# Designing a minibinder against a YkgJ family cysteine cluster protein

A tryptophan on a strand of the target offers a binder a broad aromatic surface to lean on. The site around it also includes a second tryptophan in a loop, nonpolar helical patches and several charged side chains. The target is a YkgJ family cysteine cluster protein from an Armatimonadota bacterium, possibly just one domain of it.

Target sequence: MPDRWWNGAGDRPAGEAETYARLEAAVRDRDMRACDGCTRCAMRCVDGIDLSYPEFARLVRAAMAMPAPERARVLGQDKVLHWGEGAVVALCPFLDRDTDRCAIYPVRPLICRLFGYAPWLPCPTGKQNDSIEGAVEIMVEYASLERHPLRAWLRRYGLQLPGLSDDIE

Starting 66-residue minibinder: MKKSIEKYKEKLLELLEKYKIKISDKSVEEFIKEFAKYGEPAESLLEELMRIHLKSFILEKEIYKR

Modelled complex:
Amino acid sequence: MPDRWWNGAGDRPAGEAETYARLEAAVRDRDMRACDGCTRCAMRCVDGIDLSYPEFARLVRAAMAMPAPERARVLGQDKVLHWGEGAVVALCPFLDRDTDRCAIYPVRPLICRLFGYAPWLPCPTGKQNDSIEGAVEIMVEYASLERHPLRAWLRRYGLQLPGLSDDIE
Amino acid sequence: MKKSIEKYKEKLLELLEKYKIKISDKSVEEFIKEFAKYGEPAESLLEELMRIHLKSFILEKEIYKR
């Protein structure tokens, strides 16, 4: 799966990888000491966020690098929450419900990295309230990239991620 | 700003209907007030950011009512 997917990436638009790398670098070394040991962003881990292709590639590579039993444990957890009559909220497949932490934390997509650092993505505890300089511009440029949810990217390339549930929403 | 508030409310109501989520008019106003205080996001990100924020807002209101 990853080997064919890796080798097929040569048809991506020019500049896509470079644009993402610059955006990622702009947020890479921000002070995250307030987040050490914190689990409160678990409430922000919703399924179906849009990923740029570089994010999709890193995410799948990281998921496949997990020990297979650990990957199966996390992805097999119930991620469906029911609200009243008929409403369903799906949590991110990579939210580890045993720890309330992201199982792929080091390779989180840009949106996930911006909680507490961007205007529309507040830290739920308030401990990380300061936007980084340029966060609005970063989000605008990120919006210019082709982005799709994880399962849509997988379908586009004819790939499957072992243990990943079907799209509920 | 007034146009932005109306646009956000319209989008929120669309998402609530899509996901079959029922919340009070008071909760709708609280969501919009909170979402709008950060300014206007890029148009292509509006739905994604609102969807993320909506699910989080509802989870906090229903699961962590304290």

The structures and binding outcomes here are all computed predictions rather than measurements. All mutations are in the binder, and each trial is compared with the template, meaning the best design so far.

## The binder's fourth helix and the loop around position 22

Trial 1, p.Lys20Met + p.Ile52Pro, is disfavored by the calculation. In the template, Lys20 touches target Gly86 and Ile52 rests on target Ile49, but the mutant yields no reliable pose to compare. Proline inside the fourth helix removes a backbone hydrogen bond and is the likelier culprit, though neither mutation is tested alone.

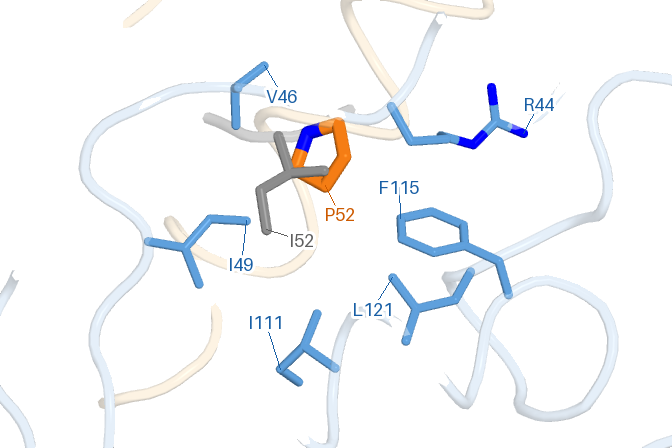
The site of p.Ile52Pro near target Val46, Ile49 and Phe115, with the old side chain gray, the new one orange and target residues blue. These views use one predicted model apiece and draw its polar contacts as dashes; a bond that most other predictions lack is treated as absent in the text.

With p.Lys22Pro + p.Ser56Ile in trial 2, predicted affinity rises. Lys22 has no stable partner, whereas proline in this loop lies against target Trp83 and Ala87. Ile56 keeps serine's contact with target Arg44 and also reaches Phe115. Binder Ile23 settles onto Trp83 too, and binder Lys55 gains a hydrogen bond to the target's Asp47 backbone. Both mutations plausibly bury more nonpolar surface, and they enter the template together.

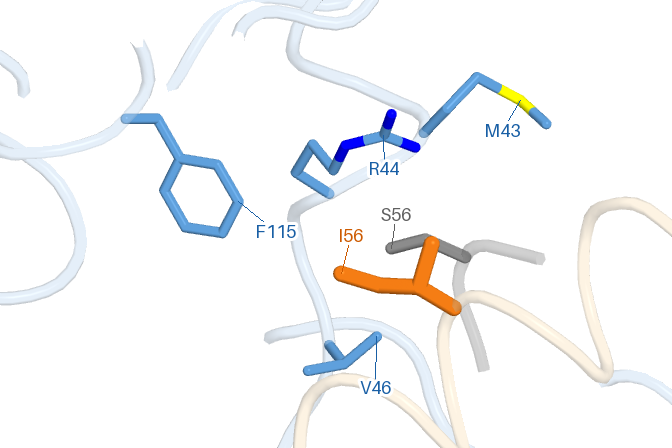
Position 56 in p.Ser56Ile, with target Met43, Arg44, Val46 and Phe115.

Trial 3 makes p.Leu59Ile, and the binder is predicted to bind more tightly. Leucine touches target Val89 and Leu91, while isoleucine turns to Met43 and Leu81. The two are isomers, so shape is the likely explanation: branching near the backbone seems to suit this hollow. Ile59 is carried forward.

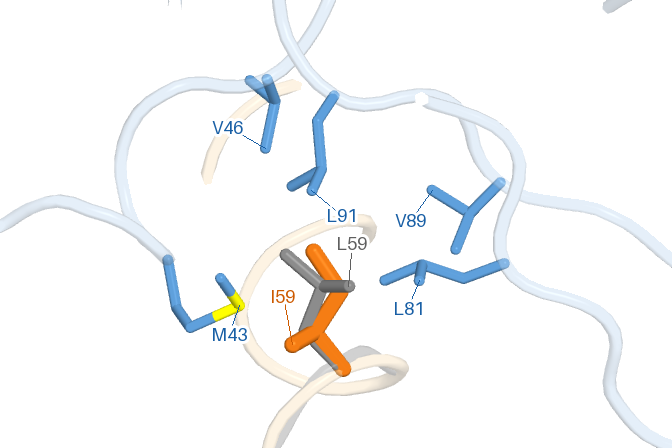
The p.Leu59Ile exchange among target Met43, Leu81, Val89 and Leu91.

## The Trp120 loop and the central nonpolar patch

In trial 4, p.Tyr38Arg leaves predicted affinity about level. Tyr38, in the second helix, covers target Pro119, Trp120 and Pro122. Arginine keeps only Trp120, including a backbone hydrogen bond to it, which suggests that the proline contacts add little. The template retains tyrosine.

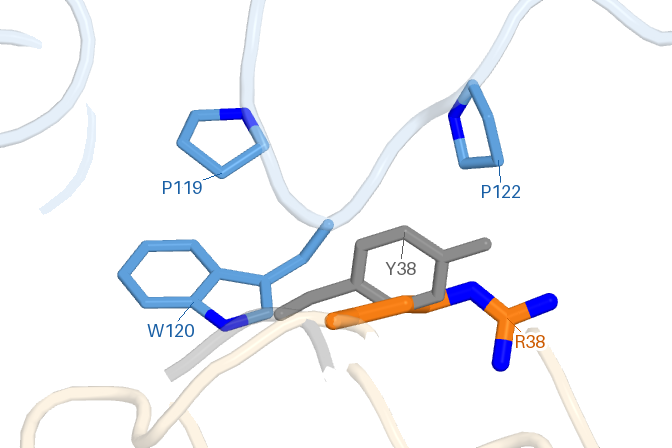
Target Pro119, Trp120 and Pro122 beside p.Tyr38Arg.

The predicted effect of trial 5, p.Ile56Asp + p.Ile59Phe, is strongly negative. Asp56 forms a salt bridge with target Arg44 but gives up Phe115, and Phe59 keeps target Met43 while losing Leu81. Binder Ile52 also leaves target Ile49. The new charge pair apparently cannot repay the disturbed packing, though the blame cannot be divided between the mutations.

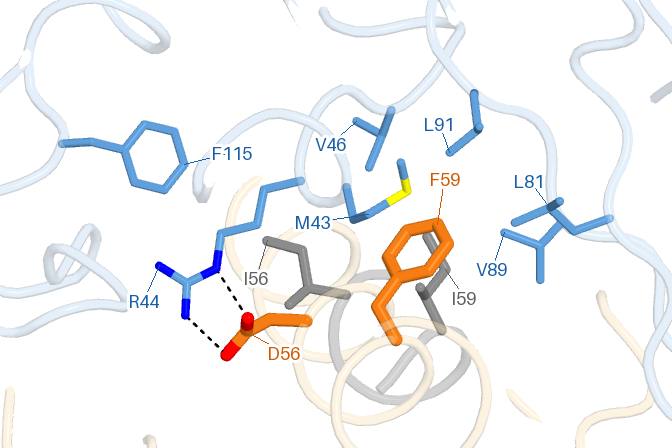
The pair p.Ile56Asp + p.Ile59Phe, with target Met43, Arg44, Leu81 and Phe115.

Trial 6, p.Ile21Val + p.Tyr38Lys, makes little predicted difference and is not kept. Valine in the binder's loop touches target Trp83 as isoleucine does. Lys38 holds on to target Trp120, Pro122 and the backbone hydrogen bond, so a long aliphatic stem can probably stand in for the ring.

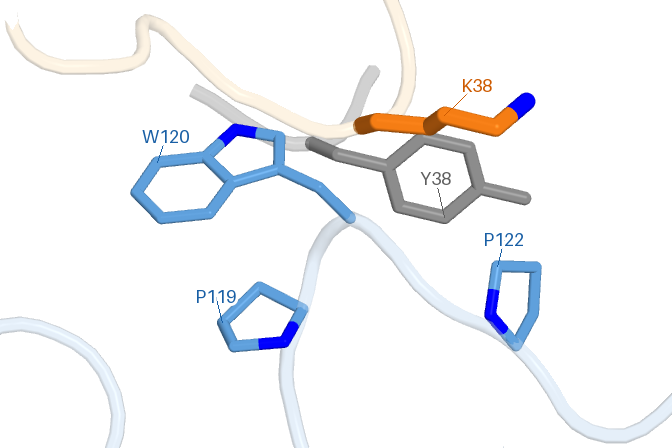
A view of p.Tyr38Lys with target Pro119, Trp120 and Pro122.

Predicted affinity falls in trial 7, p.Ile56Ala + p.Ile58Ala. Ala56 still meets target Arg44 but no longer reaches Phe115. Ala58 stays on target Trp83, with only a methyl group to offer. Alanine suits a helix well, so lost packing is a more plausible cause than a damaged fold.

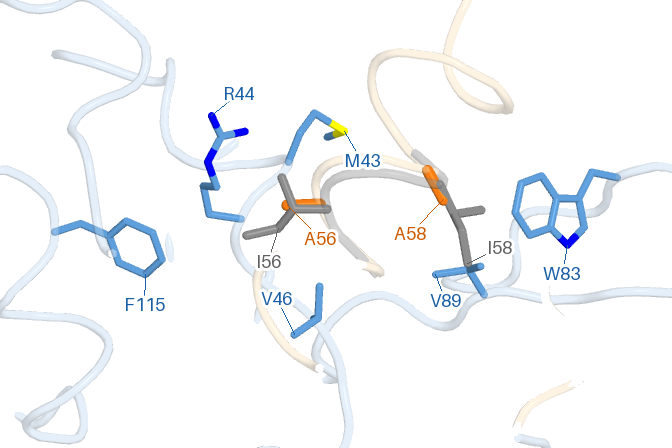
Both sites of p.Ile56Ala + p.Ile58Ala, with target Arg44, Trp83, Val89 and Phe115.

For trial 8, p.Ile52Leu + p.Ile59Val, the calculation is neutral, and the template stays. Leu52 only grazes target Ile49 and its nonpolar neighbors, where isoleucine sits firmly on Ile49. Val59 keeps target Met43 and Leu81 and adds Val89. That fits a preference for early branching at 59, although the two effects could be cancelling.

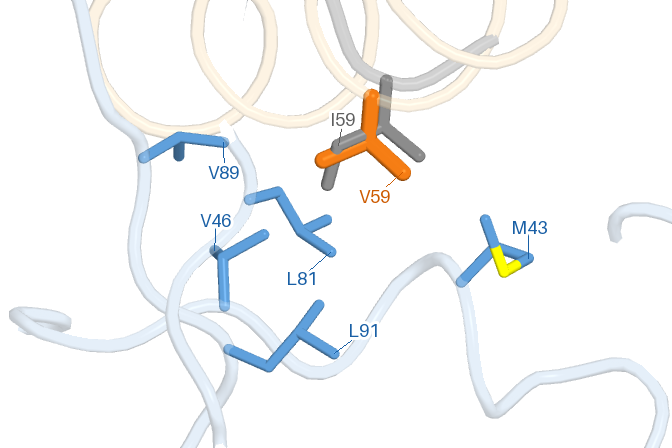
Target Met43, Leu81, Val89 and Leu91 around p.Ile59Val.

## Around target Trp83, Arg44 and Pro122

Trial 9, p.His53Phe + p.Ile63Lys, gives a binder predicted to bind more weakly. His53 touches target Pro122 and hydrogen-bonds to the Trp120 backbone; phenylalanine leans on Trp120 but cannot make that bond. Lys63 abandons isoleucine's contacts with target Leu81 and Trp83, and binder Pro22 slips off the target as well. Either mutation could be responsible.

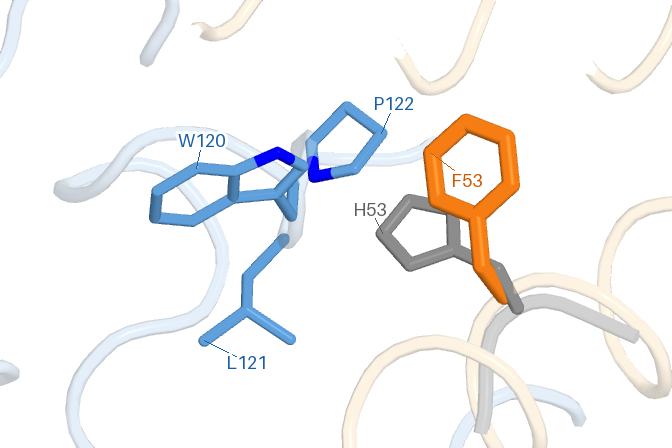
The p.His53Phe site with target Trp120, Leu121 and Pro122.

Reversing a charge with p.Glu60Lys in trial 10 lowers predicted affinity. Glu60 forms a salt bridge with target Arg44, while lysine merely brushes target Pro124. With no other mutation present, this is good evidence that an acid is preferred beside that arginine.

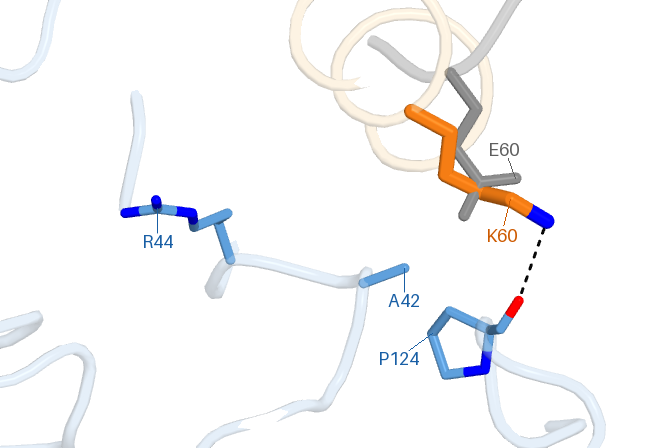
Target Ala42, Arg44 and Pro124 near p.Glu60Lys.

In trial 11, p.Ile58Tyr, predicted affinity falls sharply. Tyrosine keeps isoleucine's contact with target Trp83 and also touches Val89. However, binder Pro22, Ile23 and Ile63 all lose their hold on Trp83. The large ring seems to crowd out the neighbors that share this tryptophan.

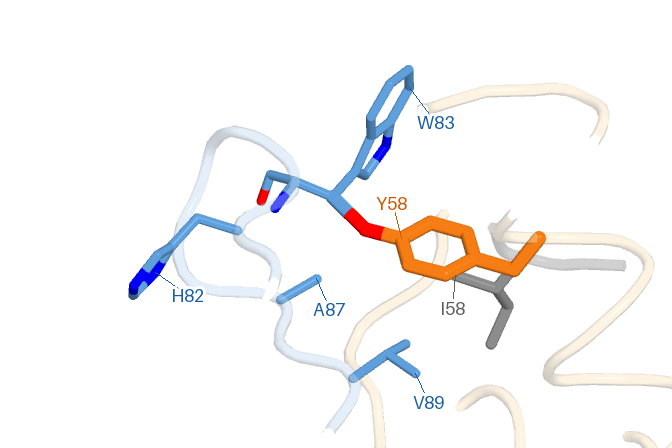
The p.Ile58Tyr exchange beside target His82, Trp83, Ala87 and Val89.

Trial 12, p.Ile58Trp + p.Glu60Trp, is heavily disfavored by the calculation. The template's Ile58 rests on target Trp83 and its Glu60 pairs with target Arg44, but the mutant's placement is too uncertain to read contacts from. Crowding at 58 and loss of the acid would both agree with the preceding trials.

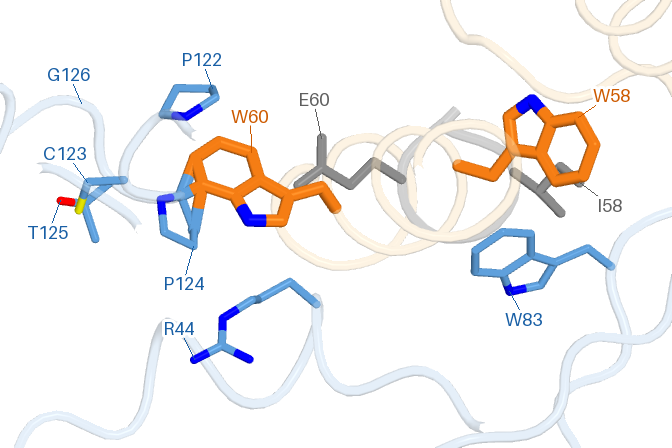
The pair p.Ile58Trp + p.Glu60Trp, with target Arg44, Trp83, Pro122 and Pro124.

## The target's Met139 helix and the far end of the fourth helix

The predicted effect is positive for trial 13, p.Ile32Ala + p.Ser44Ile. Position 32 has no lasting target contact with either residue. In the third helix, Ser44 only skims target Ala143 and Arg147, whereas isoleucine nestles against Met139 and Val140. Binder Pro41 gains target Val136 and binder Leu45 gains Tyr142, although binder Tyr38 loses its backbone hydrogen bond. Better coverage of this nonpolar helix is the likely benefit, but the mutations are not separated, and both join the template.

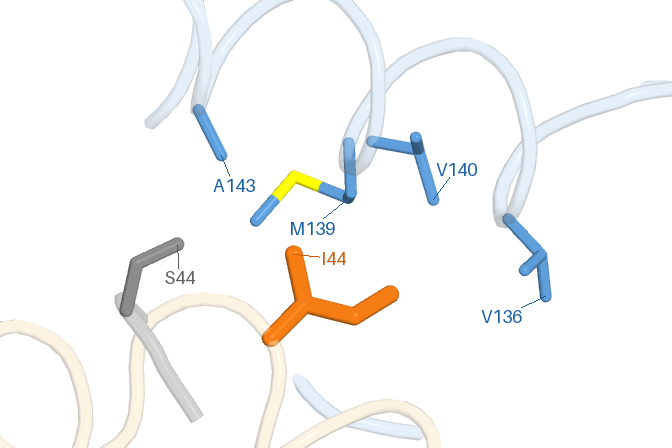
The p.Ser44Ile site by target Val136, Met139, Val140 and Ala143, with the old binder laid onto the new pose.

Trial 14 introduces p.Ile63Tyr, and predicted affinity drops. Tyrosine leaves target Leu81 and Trp83 to touch Leu91 and hydrogen-bond with Asp100. An exposed hydrogen bond competes with water, so it may be poor payment for the packing that isoleucine provides.

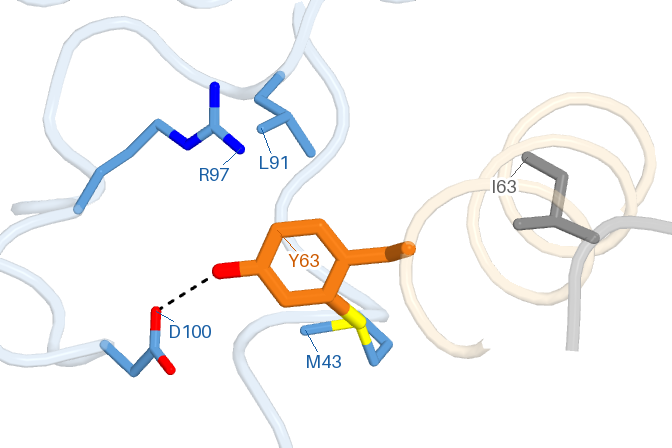
Target Met43, Leu91, Arg97 and Asp100 around p.Ile63Tyr, with the old binder laid onto the new pose.

## Along the fourth helix, between the tryptophans

With p.Leu49Ala + p.Glu62Leu in trial 15, the design is predicted to bind more weakly. Binder position 49 still touches target Trp120, and position 62 still touches target Trp83, so the contacts do not explain the result. Alanine may leave a gap, but that is a guess.

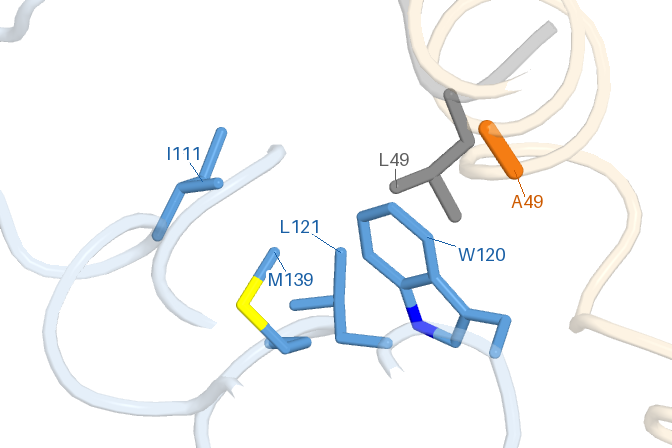
A view of p.Leu49Ala with target Ile111, Trp120, Leu121 and Met139.

Trial 16 tests p.Ile58Ala alone, and the predicted effect is negative. In this template, Ile58 spans target Trp83 and Val89, while alanine reaches only the tryptophan. Together with the tyrosine result, this suggests a space sized for a medium side chain.

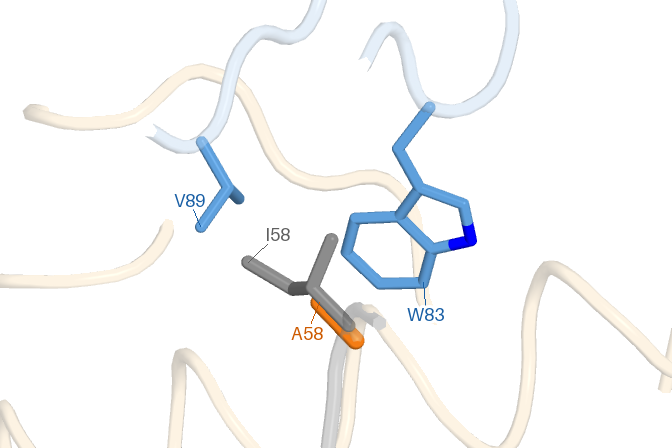
Target Trp83 and Val89 next to p.Ile58Ala.

Predicted affinity hardly moves in trial 17, p.Leu49Phe. Phenylalanine keeps leucine's contact with target Trp120 and extends to Ile111, Leu121 and Met139. There appears to be room for a ring, but the wider contact brings no clear computed gain, so leucine stays.

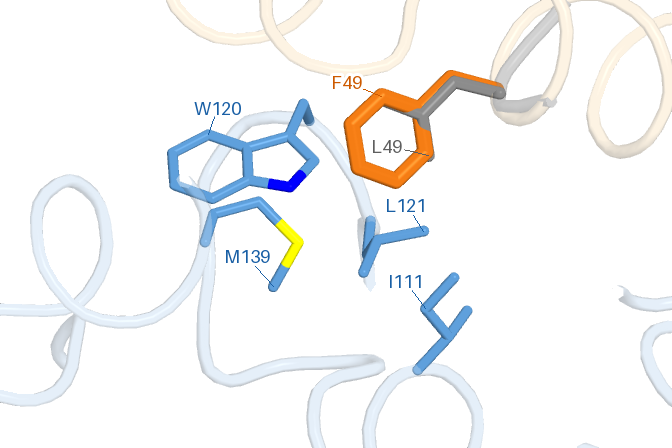
The p.Leu49Phe exchange among target Ile111, Trp120, Leu121 and Met139.

Trial 18, p.Lys55Met + p.Glu62Arg, brings a large fall in predicted affinity. Methionine preserves lysine's packing on target Val46 and Val89, but loses the hydrogen bond to the Asp47 backbone and the salt bridge with Glu169. Arg62 touches target Trp83 as glutamate does. The missing amino group is the more visible loss, though the charge reversal at 62 may contribute.

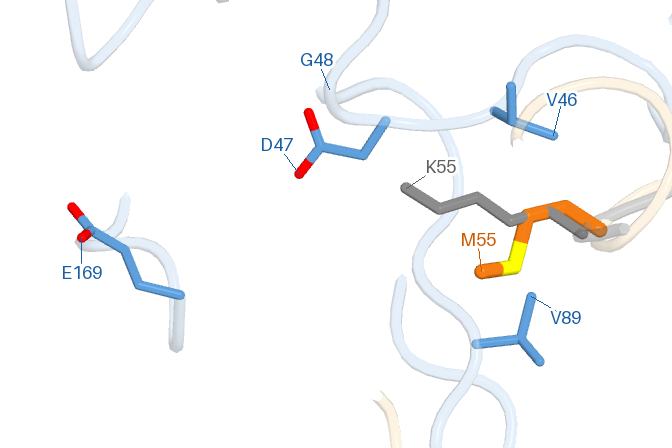
Target Val46, Asp47, Val89 and Glu169 around p.Lys55Met.

In trial 19, p.Lys55Arg + p.Ile58Thr is predicted to bind much more weakly. Arginine reproduces lysine's packing, hydrogen bond and salt bridge. The smaller, polar Thr58 leaves target Trp83 and only grazes Val89, and binder Ile23 also comes off Trp83. This points to position 58, without clearing the arginine.

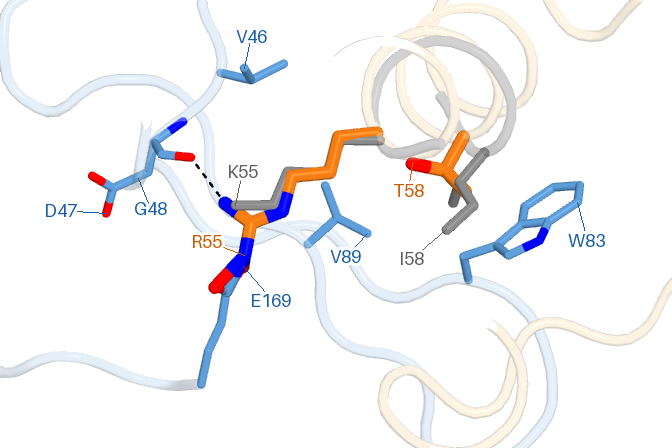
The pair p.Lys55Arg + p.Ile58Thr, with target Asp47, Trp83, Val89 and Glu169.

## What this target wants from a binder

The best design is the template from trial 13, carrying p.Lys22Pro + p.Ile32Ala + p.Ser44Ile + p.Ser56Ile + p.Leu59Ile. Its modelled interface is confident, and it is predicted to bind far more tightly than the starting design.

Final sequence: MKKSIEKYKEKLLELLEKYKIPISDKSVEEFAKEFAKYGEPAEILLEELMRIHLKIFIIEKEIYKR

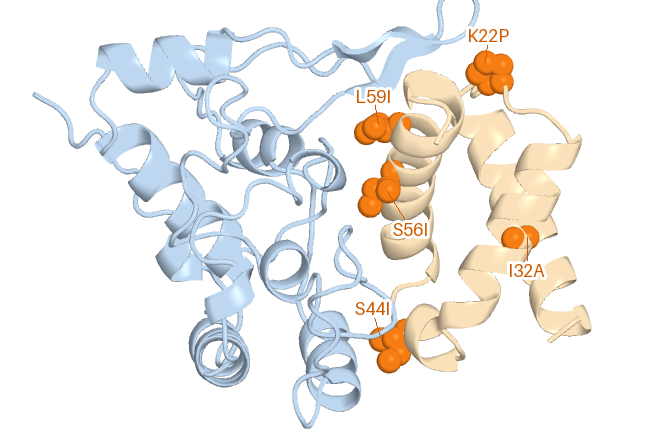
The whole final complex, with the target pale blue, the binder pale orange and side chains that differ from the start as orange spheres.

The predictions favor surrounding target Trp83 with compact nonpolar side chains: binder Pro22, Ile23, Ile58 and Ile63. They also favor a residue branched near the backbone at 59, against target Met43 and Leu81. Isoleucine at 56, reaching target Phe115, and at 44, covering target Met139 and Val140, looks useful too, though each arrives with a second mutation.

Among polar contacts, the clearest preference is for binder Glu60 opposite target Arg44. Paired mutations also suggest keeping binder Lys55 by target Asp47 and Glu169, and binder His53 by the target's Trp120 backbone. There is more freedom at 38, which accepts arginine or lysine, and at 49, which accepts phenylalanine.

The calculations argue against shrinking position 58 or making it aromatic, against tyrosine at 63 and lysine at 60, and probably against proline within the fourth helix. Here, a new salt bridge or hydrogen bond is not favored when it comes at the expense of nonpolar packing.